# Mutating a nanobody against a phage head-tail joining protein

The target is a phage head-tail joining protein from Paracoccaceae: MAQTQGAPLSRGKELLIRDRLVTFERRAETGRNALNEPTFTWAEIGRSWGAVENLGAQEQVALQTEGMVAAVRVLVLDTPLARSVSLVDRIRVLGETWDLVGRGPHAVRRGIFAFTAARASPGVAP

The starting binder is a nanobody: DVQLVESGGGLVQPGGSLRLSCAASESLLNFPIMAWYRQGPGEQRELVAVIFLSGSTSYADSVKGRFTISRDNAKNMVYLLMSNLRPEDTAVYYCNRKDGDPWGQGTQVTVSS

Structure prediction before any mutation:
């Protein structure tokens, strides 16, 4: 049987179940518009299995925009792909597109790389 | 500490347009969220618009469809294009990172006939 989820990595504090498909995307220039401004599209640069967790209370306060921004922590294996993702990139998970506001190795869980992901504004009309 | 210098304010008639600029003293790549705020006479400072490094934006309801925030990370500049200005848009406008200190001096926008 093919493995569709990542194996548990650590028994440090608790098992991490990475059961969400995380897709990483990067802007790729596609040309210029009628005003000679660059245009872009989002292209997939890779996928990883991940876990999605709520932020801690202090971190939620630091990111607060009441009612306009939802934020989560996304945990994936610490791989060259994960490390290549920067804050100008974005992720898709839970059927939504998320902007990145933080990244780095997980402080406690060995072999785990963490992203702090936020939605720009669920209620904004273009 | 980052220094932020706002400019581009002025006196404008209702219905007019202005483009505000914000120059940052260090790379904007250090600031995943940049924002414009405004403070009217005797009022609390309020969030007007935000922009992520990705280019995603969000606006206060009072300015949706009229204001556009943008950022040029290569030039360390953040902009606010304001269109169809109204007297209630009169305020000192500030740029800042979403959760940061210190604040710049701001730039005054006055909309009056």
């Amino acid at each position: 049987m093919a493995q569709t989820q990542g194996a548990p990595l650590s028994r440090g504090k608790e098992l991490l179940i990475r059961d969400r498909l995380v897709t990483f995307e990067r802007r790729a220039e596609t040309g210029r518009n009628a005003l000679n401004e660059p245009t872009f599209t989002w292209a997939e640069i890779g996928r990883s299995w991940g876990a999605v967790e709520n932020l801690g209370a202090q971190e939620q306060v630091a990111l607060q925009t009441e009612g306009m921004v939802a934020a989560v922590r996304v945990l994936v294996l610490d791989t060259p792909l994960a490390r290549s993702v920067s804050l100008v990139d974005r992720i898709r998970v839970l059927g939504e597109t998320w902007d990145l506001v933080g990244r780095g190795p997980h402080a406690v869980r060995r072999g785990i790389f963490a992203f702090t992901a936020a939605r720009a504004s669920p209620g904004v009309a273009p | 500490d980052v220094q932020l210098v706002e400019s581009g304010g002025g006196l404008v008639q209702p219905g007019g347009s202005l483009r505000l600029s914000c120059a940052a003293s260090e790379s904007l790549l250090n600031f995943p969220i940049m924002a414009w705020y405004r403070q009217g006479p005797g009022e609390q400072r309020e969030l007007v618009a935000v922009i992520f490094l990705s280019g995603s934006t969000s606006y206060a309801d009072s300015v949706k469809g009229r204001f556009t925030i943008s950022r040029d990370n290569a030039k360390n500049m953040v902009y606010l294009l304001m269109s169809n200005l109204r007297p209630e848009d009169t305020a000192v406008y500030y740029c800042n990172r979403k959760d940061g200190d210190p604040w710049g001096q701001g730039t005054q926008v006055t909309v009056s006939s």

The site combines strand residues, including target D99, V101 and A120, with loops around target T65 and L87. The binder's CDR2 loop covers the strands, CDR1 touches target L87 and V101, and CDR3 reaches target T65. Numbering is sequential along each chain, not by antibody convention, and both chains start with an aspartate at position 99.

All structures and mutation effects here are computed, not measured.

## Trial 1: F52K and K98N

With F52K and K98N, the predicted interface is far less stable. Binder F52 originally rests against target D99, V101, A118 and A120, while binder K98 hydrogen-bonds to target T65. The variant cannot be placed reliably. Lysine may suit this largely nonpolar patch poorly, but either mutation could be responsible.

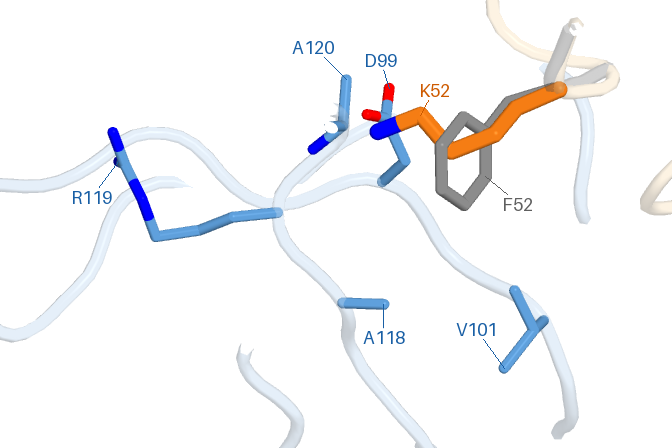
F52K overlaid on the earlier pose, with the old side chain gray, the new one orange, and target residues including D99, V101 and A118 blue. Here and below, any dashes link polar atoms that lie close in one sampled model; only those that persist from model to model count as bonds in the text.

## Trial 2: S58V

The S58V binder is predicted to outperform the starting design and is carried forward. Both side chains touch target M68 and A120, but valine offers these nonpolar neighbors a greasier surface. This apparently outweighs losing the contact between binder F52 and target A120.

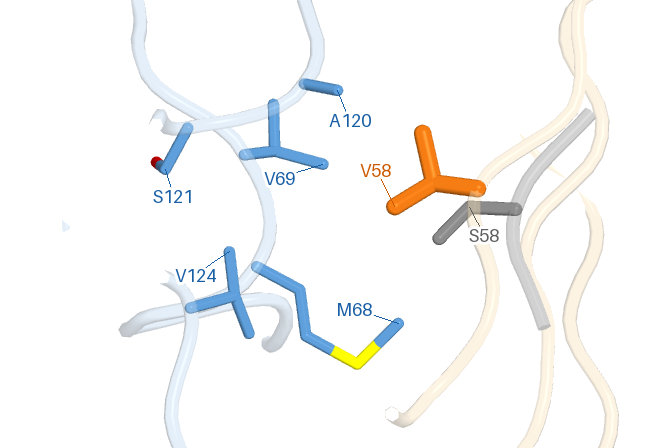
S58V beside target M68, V69 and A120.

## Trial 3: L53Y and S54I

As modelled, L53Y and S54I leave the nanobody far worse at binding. Binder L53 normally lies against target L87 and V88, and binder S54 hydrogen-bonds to target R27 and D99. No dependable pose emerges, perhaps because tyrosine adds bulk or because isoleucine lacks a hydroxyl for the aspartate.

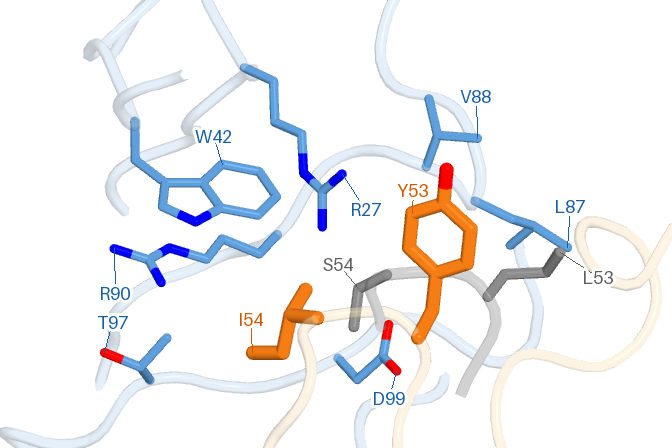
L53Y and S54I near target R27, W42, L87, V88 and D99.

## Trial 4: F52Y

The F52Y variant is expected to bind far more weakly than the best design so far. Binder F52 sits among target V69, D99, V101 and A118, whereas the variant has no convincing placement. Tyrosine adds only a hydroxyl, suggesting little tolerance for extra length or polarity at the ring's tip.

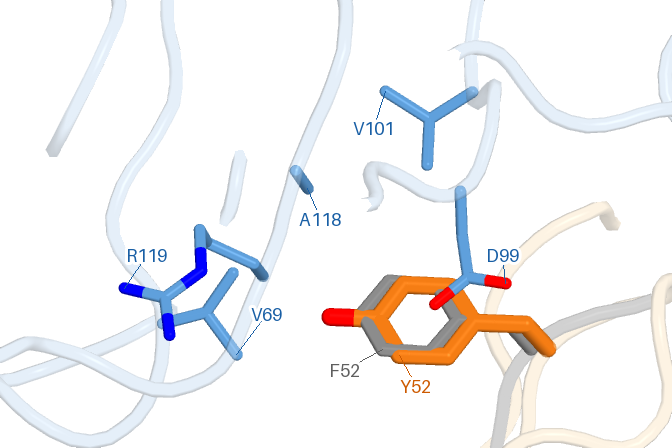
F52Y among target V69, D99, V101 and A118.

## Trial 5: V50L, S54K and V58I

Together, V50L, S54K and V58I count as a large loss in predicted binding. Beforehand, binder V50 grazes target M68, binder V58 contacts target M68 and A120, and binder S54 bonds to target R27 and D99. All three side chains grow, so crowding is possible, but the new pose is too uncertain to tell.

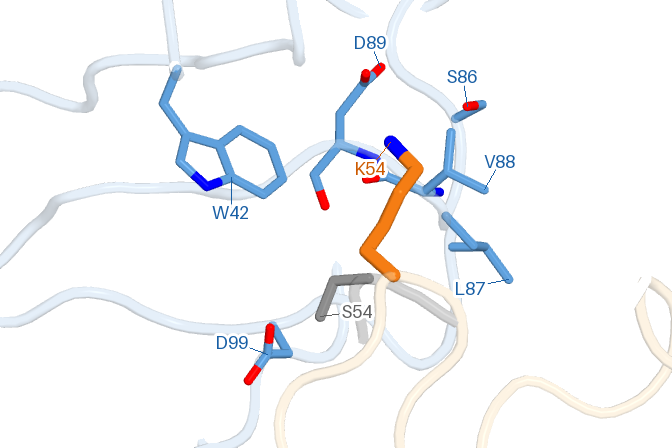
S54K overlaid on the earlier pose, near target W42, V88, D89 and D99.

## Trial 6: F52L

If F52L is made, the nanobody is predicted to bind far worse. Without the ring against target V69, D99, V101 and A118, it finds no reliable pose. Leucine is also hydrophobic, so phenylalanine's size and flat shape probably matter.

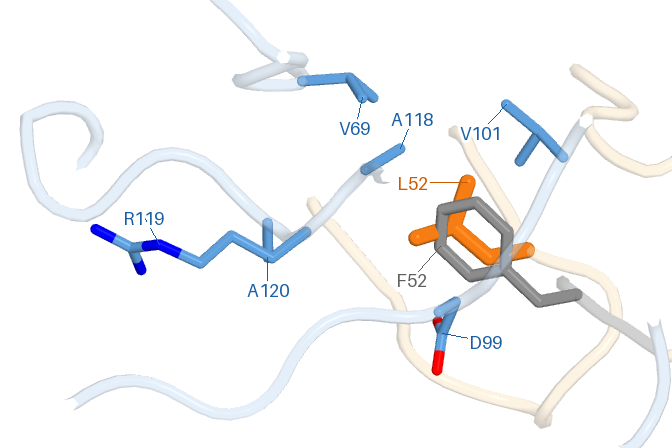
F52L with target V69, D99, V101 and A118.

## Trial 7: S54T and D99R

After binder mutations S54T and D99R, the modelled interface is more stable, and both are kept. Threonine preserves the hydrogen bond to target D99 and presses against target W42 and D99, although the backbone bond to target R27 disappears.

In CDR3, the old aspartate only brushes target A62 and Q64. Arginine hydrogen-bonds to target Q64 and forms a salt bridge with target E66. Either threonine's extra methyl or the charge reversal could supply the gain.

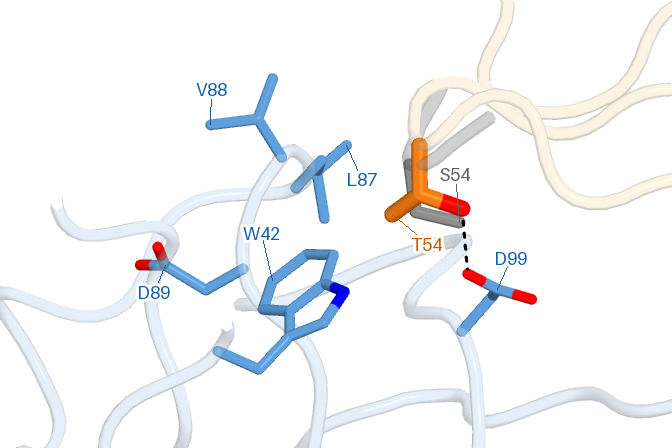
S54T beside target W42, V88 and D99.

## Trial 8: T54S, V58N and R99G

With T54S, V58N and R99G, the binder is predicted to fall far short of the best design so far. Its positions 54 and 99 lose steady contact. Asparagine hydrogen-bonds to the backbone of target M68 and S121 but leaves target A120. The pose also shifts, separating binder F52 from target V101, so the disruption extends beyond the mutated residues.

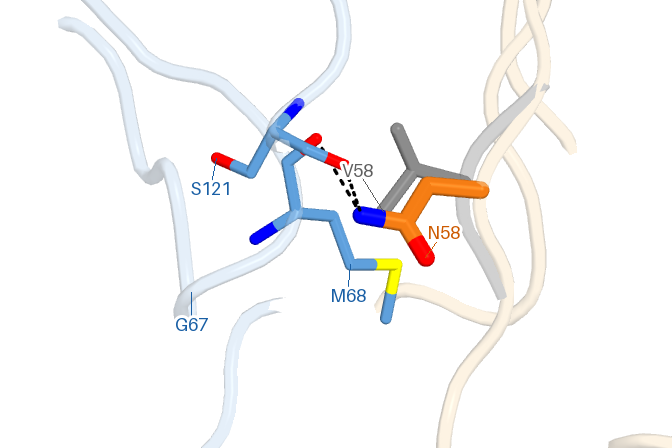
V58N near target G67, M68 and S121, with the old binder overlaid on the new pose.

## Trial 9: S56Y

In the prediction, S56Y leaves the nanobody worse at binding. This CDR2 serine hydrogen-bonds to target D99, while tyrosine instead lies across target D99, R119, A120 and P126. The broader contact apparently does not repay the lost bond.

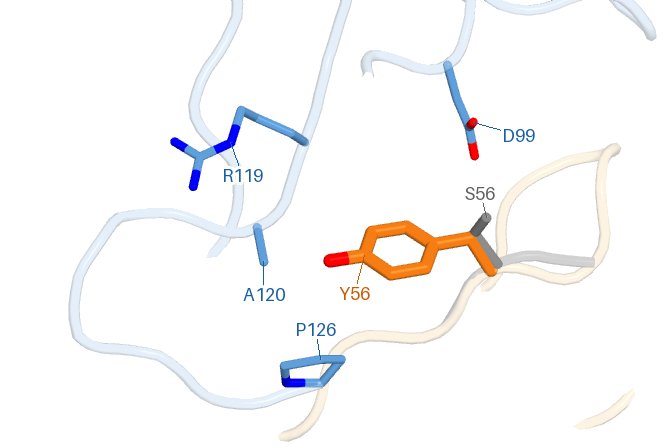
S56Y with target D99, R119, A120 and P126.

## Trial 10: L53M

The L53M variant is expected to bind about as strongly as the best design so far, which stays unchanged. Leucine touches target L87, and flexible methionine also reaches target V88, without evident benefit.

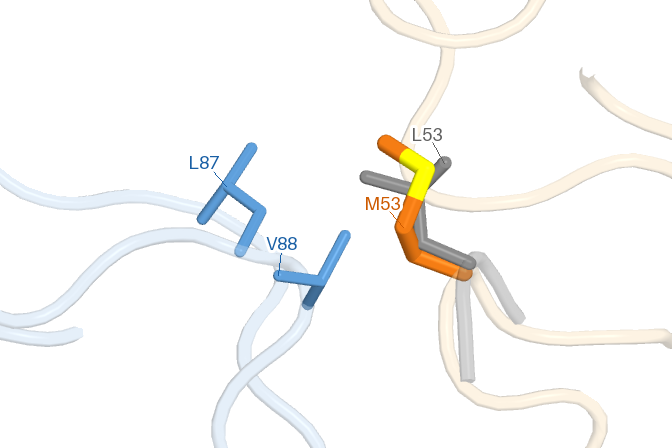
L53M beside target L87 and V88.

## Trial 11: T54S, V58N and R99K

The combination of T54S, V58N and R99K is a large setback for predicted binding. Serine bonds to target R27 and D99 but leaves target W42. Asparagine trades contact with target A120 for a bond to the backbone of target M68. Lysine keeps the positive charge yet only skims target V61 and A62, and binder L47 loses hold of target E66. No single mutation can be blamed.

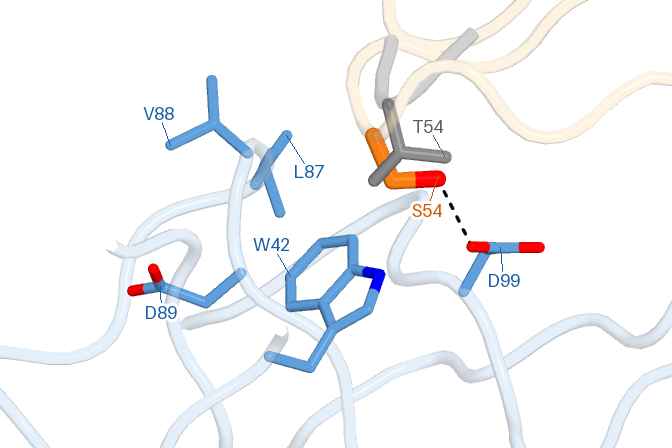
T54S near target W42, V88 and D99.

## Trial 12: V50G and G100Y

If V50G and G100Y are made, binding is expected to be far worse. Glycine removes binder V50's packing against target V69, while the CDR3 tyrosine, replacing a residue with no steady contact, merely grazes target Q64. Binder L47 also parts from target E66. Lost packing is a plausible cause, though either mutation might alter loop shape.

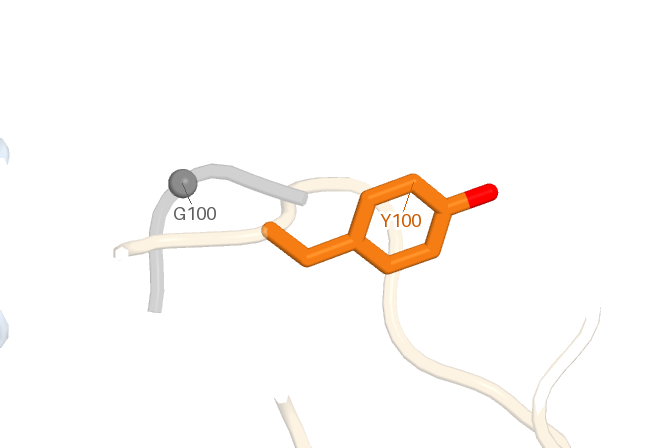
G100Y, with no target residue close enough to be drawn.

## Trial 13: V58S and R99D

After V58S and R99D, the computed interface is far less stable. Serine still touches target M68 and A120 and adds a bond to the former's backbone, but trial 2 favors valine here. Aspartate contacts target A62 in place of Q64 and E66, and may be repelled by that glutamate.

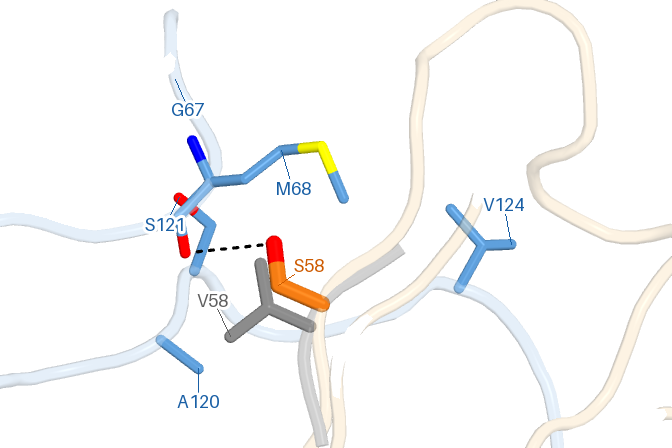
V58S among target G67, M68, A120 and S121.

## Trial 14: R99L

The R99L binder is predicted to perform like the best design so far, and arginine stays. Leucine gives up the bonds to target Q64 and E66 and scarcely reaches target A62. The salt bridge therefore seems dispensable, and the gain in trial 7 may owe more to threonine or to removing the binder's aspartate.

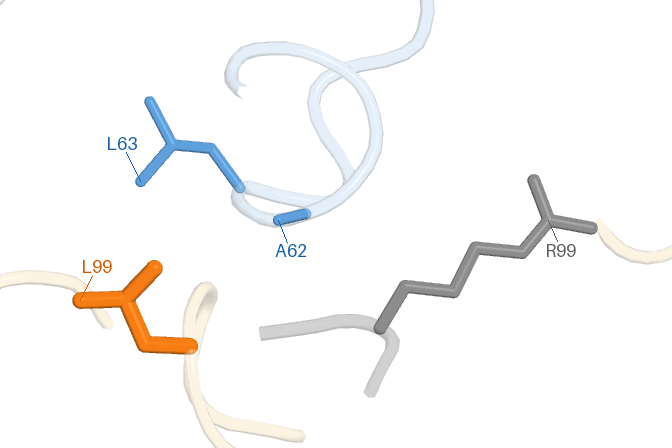
R99L near target A62 and L63, with the old binder overlaid on the new pose.

## Trial 15: L53W

As modelled, L53W makes the nanobody far worse at binding. Its contact moves from target L87 to V88, which alone hardly explains so large a loss. Since methionine is tolerated, the rigid, bulky ring may fit poorly.

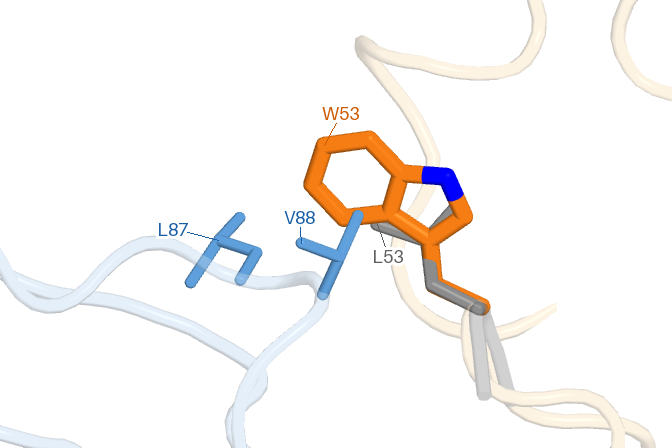
L53W beside target L87 and V88.

## Trial 16: I33L, F52Y and S56K

With I33L, F52Y and S56K, the nanobody is expected to bind far more weakly. The original residues touch target V101, cover the neighboring strand patch and bond to target D99, respectively. The variant has no trustworthy pose. F52Y could suffice, given trial 4, so little is learned about the other mutations.

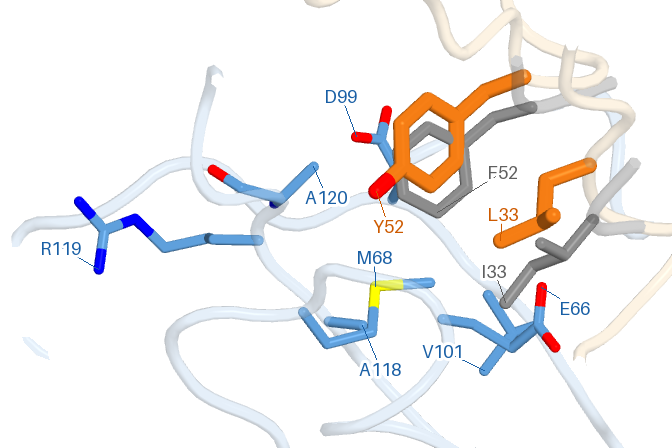
F52Y and I33L near target M68, D99, V101 and A118.

## Trial 17: I33L, L53M and K98G

Together, I33L, L53M and K98G are a win for predicted binding, and all are kept. In CDR1, leucine maintains isoleucine's contact with target V101. Methionine again adds target V88 to L87. In CDR3, lysine only brushes target A62 and L63, and glycine lightly touches these and target Q64. These small differences do not explain the gain. L53M alone is neutral, which points to the other mutations or to the combination.

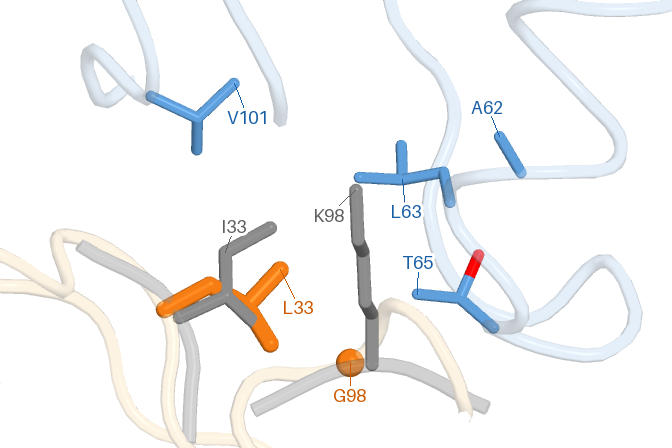
K98G and I33L with target A62, L63, T65 and V101.

## The design with I33L, L53M, S54T, S58V, K98G and D99R

Trial 17 gives the best design overall, predicted to bind far better than the start: DVQLVESGGGLVQPGGSLRLSCAASESLLNFPLMAWYRQGPGEQRELVAVIFMTGSTVYADSVKGRFTISRDNAKNMVYLLMSNLRPEDTAVYYCNRGRGDPWGQGTQVTVSS

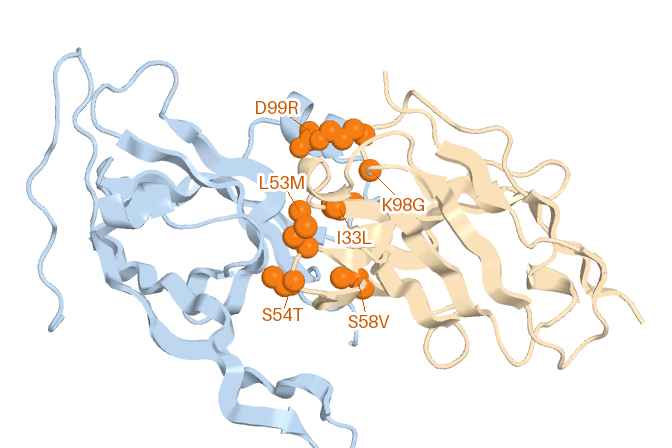
The final complex, with the target pale blue, the binder pale orange and side chains that differ from the start as orange spheres.

The predictions favor an interface centered on CDR2. Binder position 52 wants phenylalanine against target V69, D99, V101 and A118. Small hydroxyl residues, binder T54 and S56, supply hydrogen bonds to target D99. Valine suits binder position 58 beside target M68 and A120, and leucine or methionine suits position 53 beside target L87.

Around this center, binder P32 and L33 cover target V101, and binder V50 meets target V69. Binder Y37, L47 and G100 hold the target loop around Q64 and E66, while framework K64 reaches target A125 and P126. Binder position 99 accepts arginine or leucine.

The predictions argue against replacing binder F52 or placing large aromatics at positions 53 and 56. Polar residues at 58 also appear unfavorable even when they add hydrogen bonds, as, less certainly, do glycine at 50 and aspartate at 99.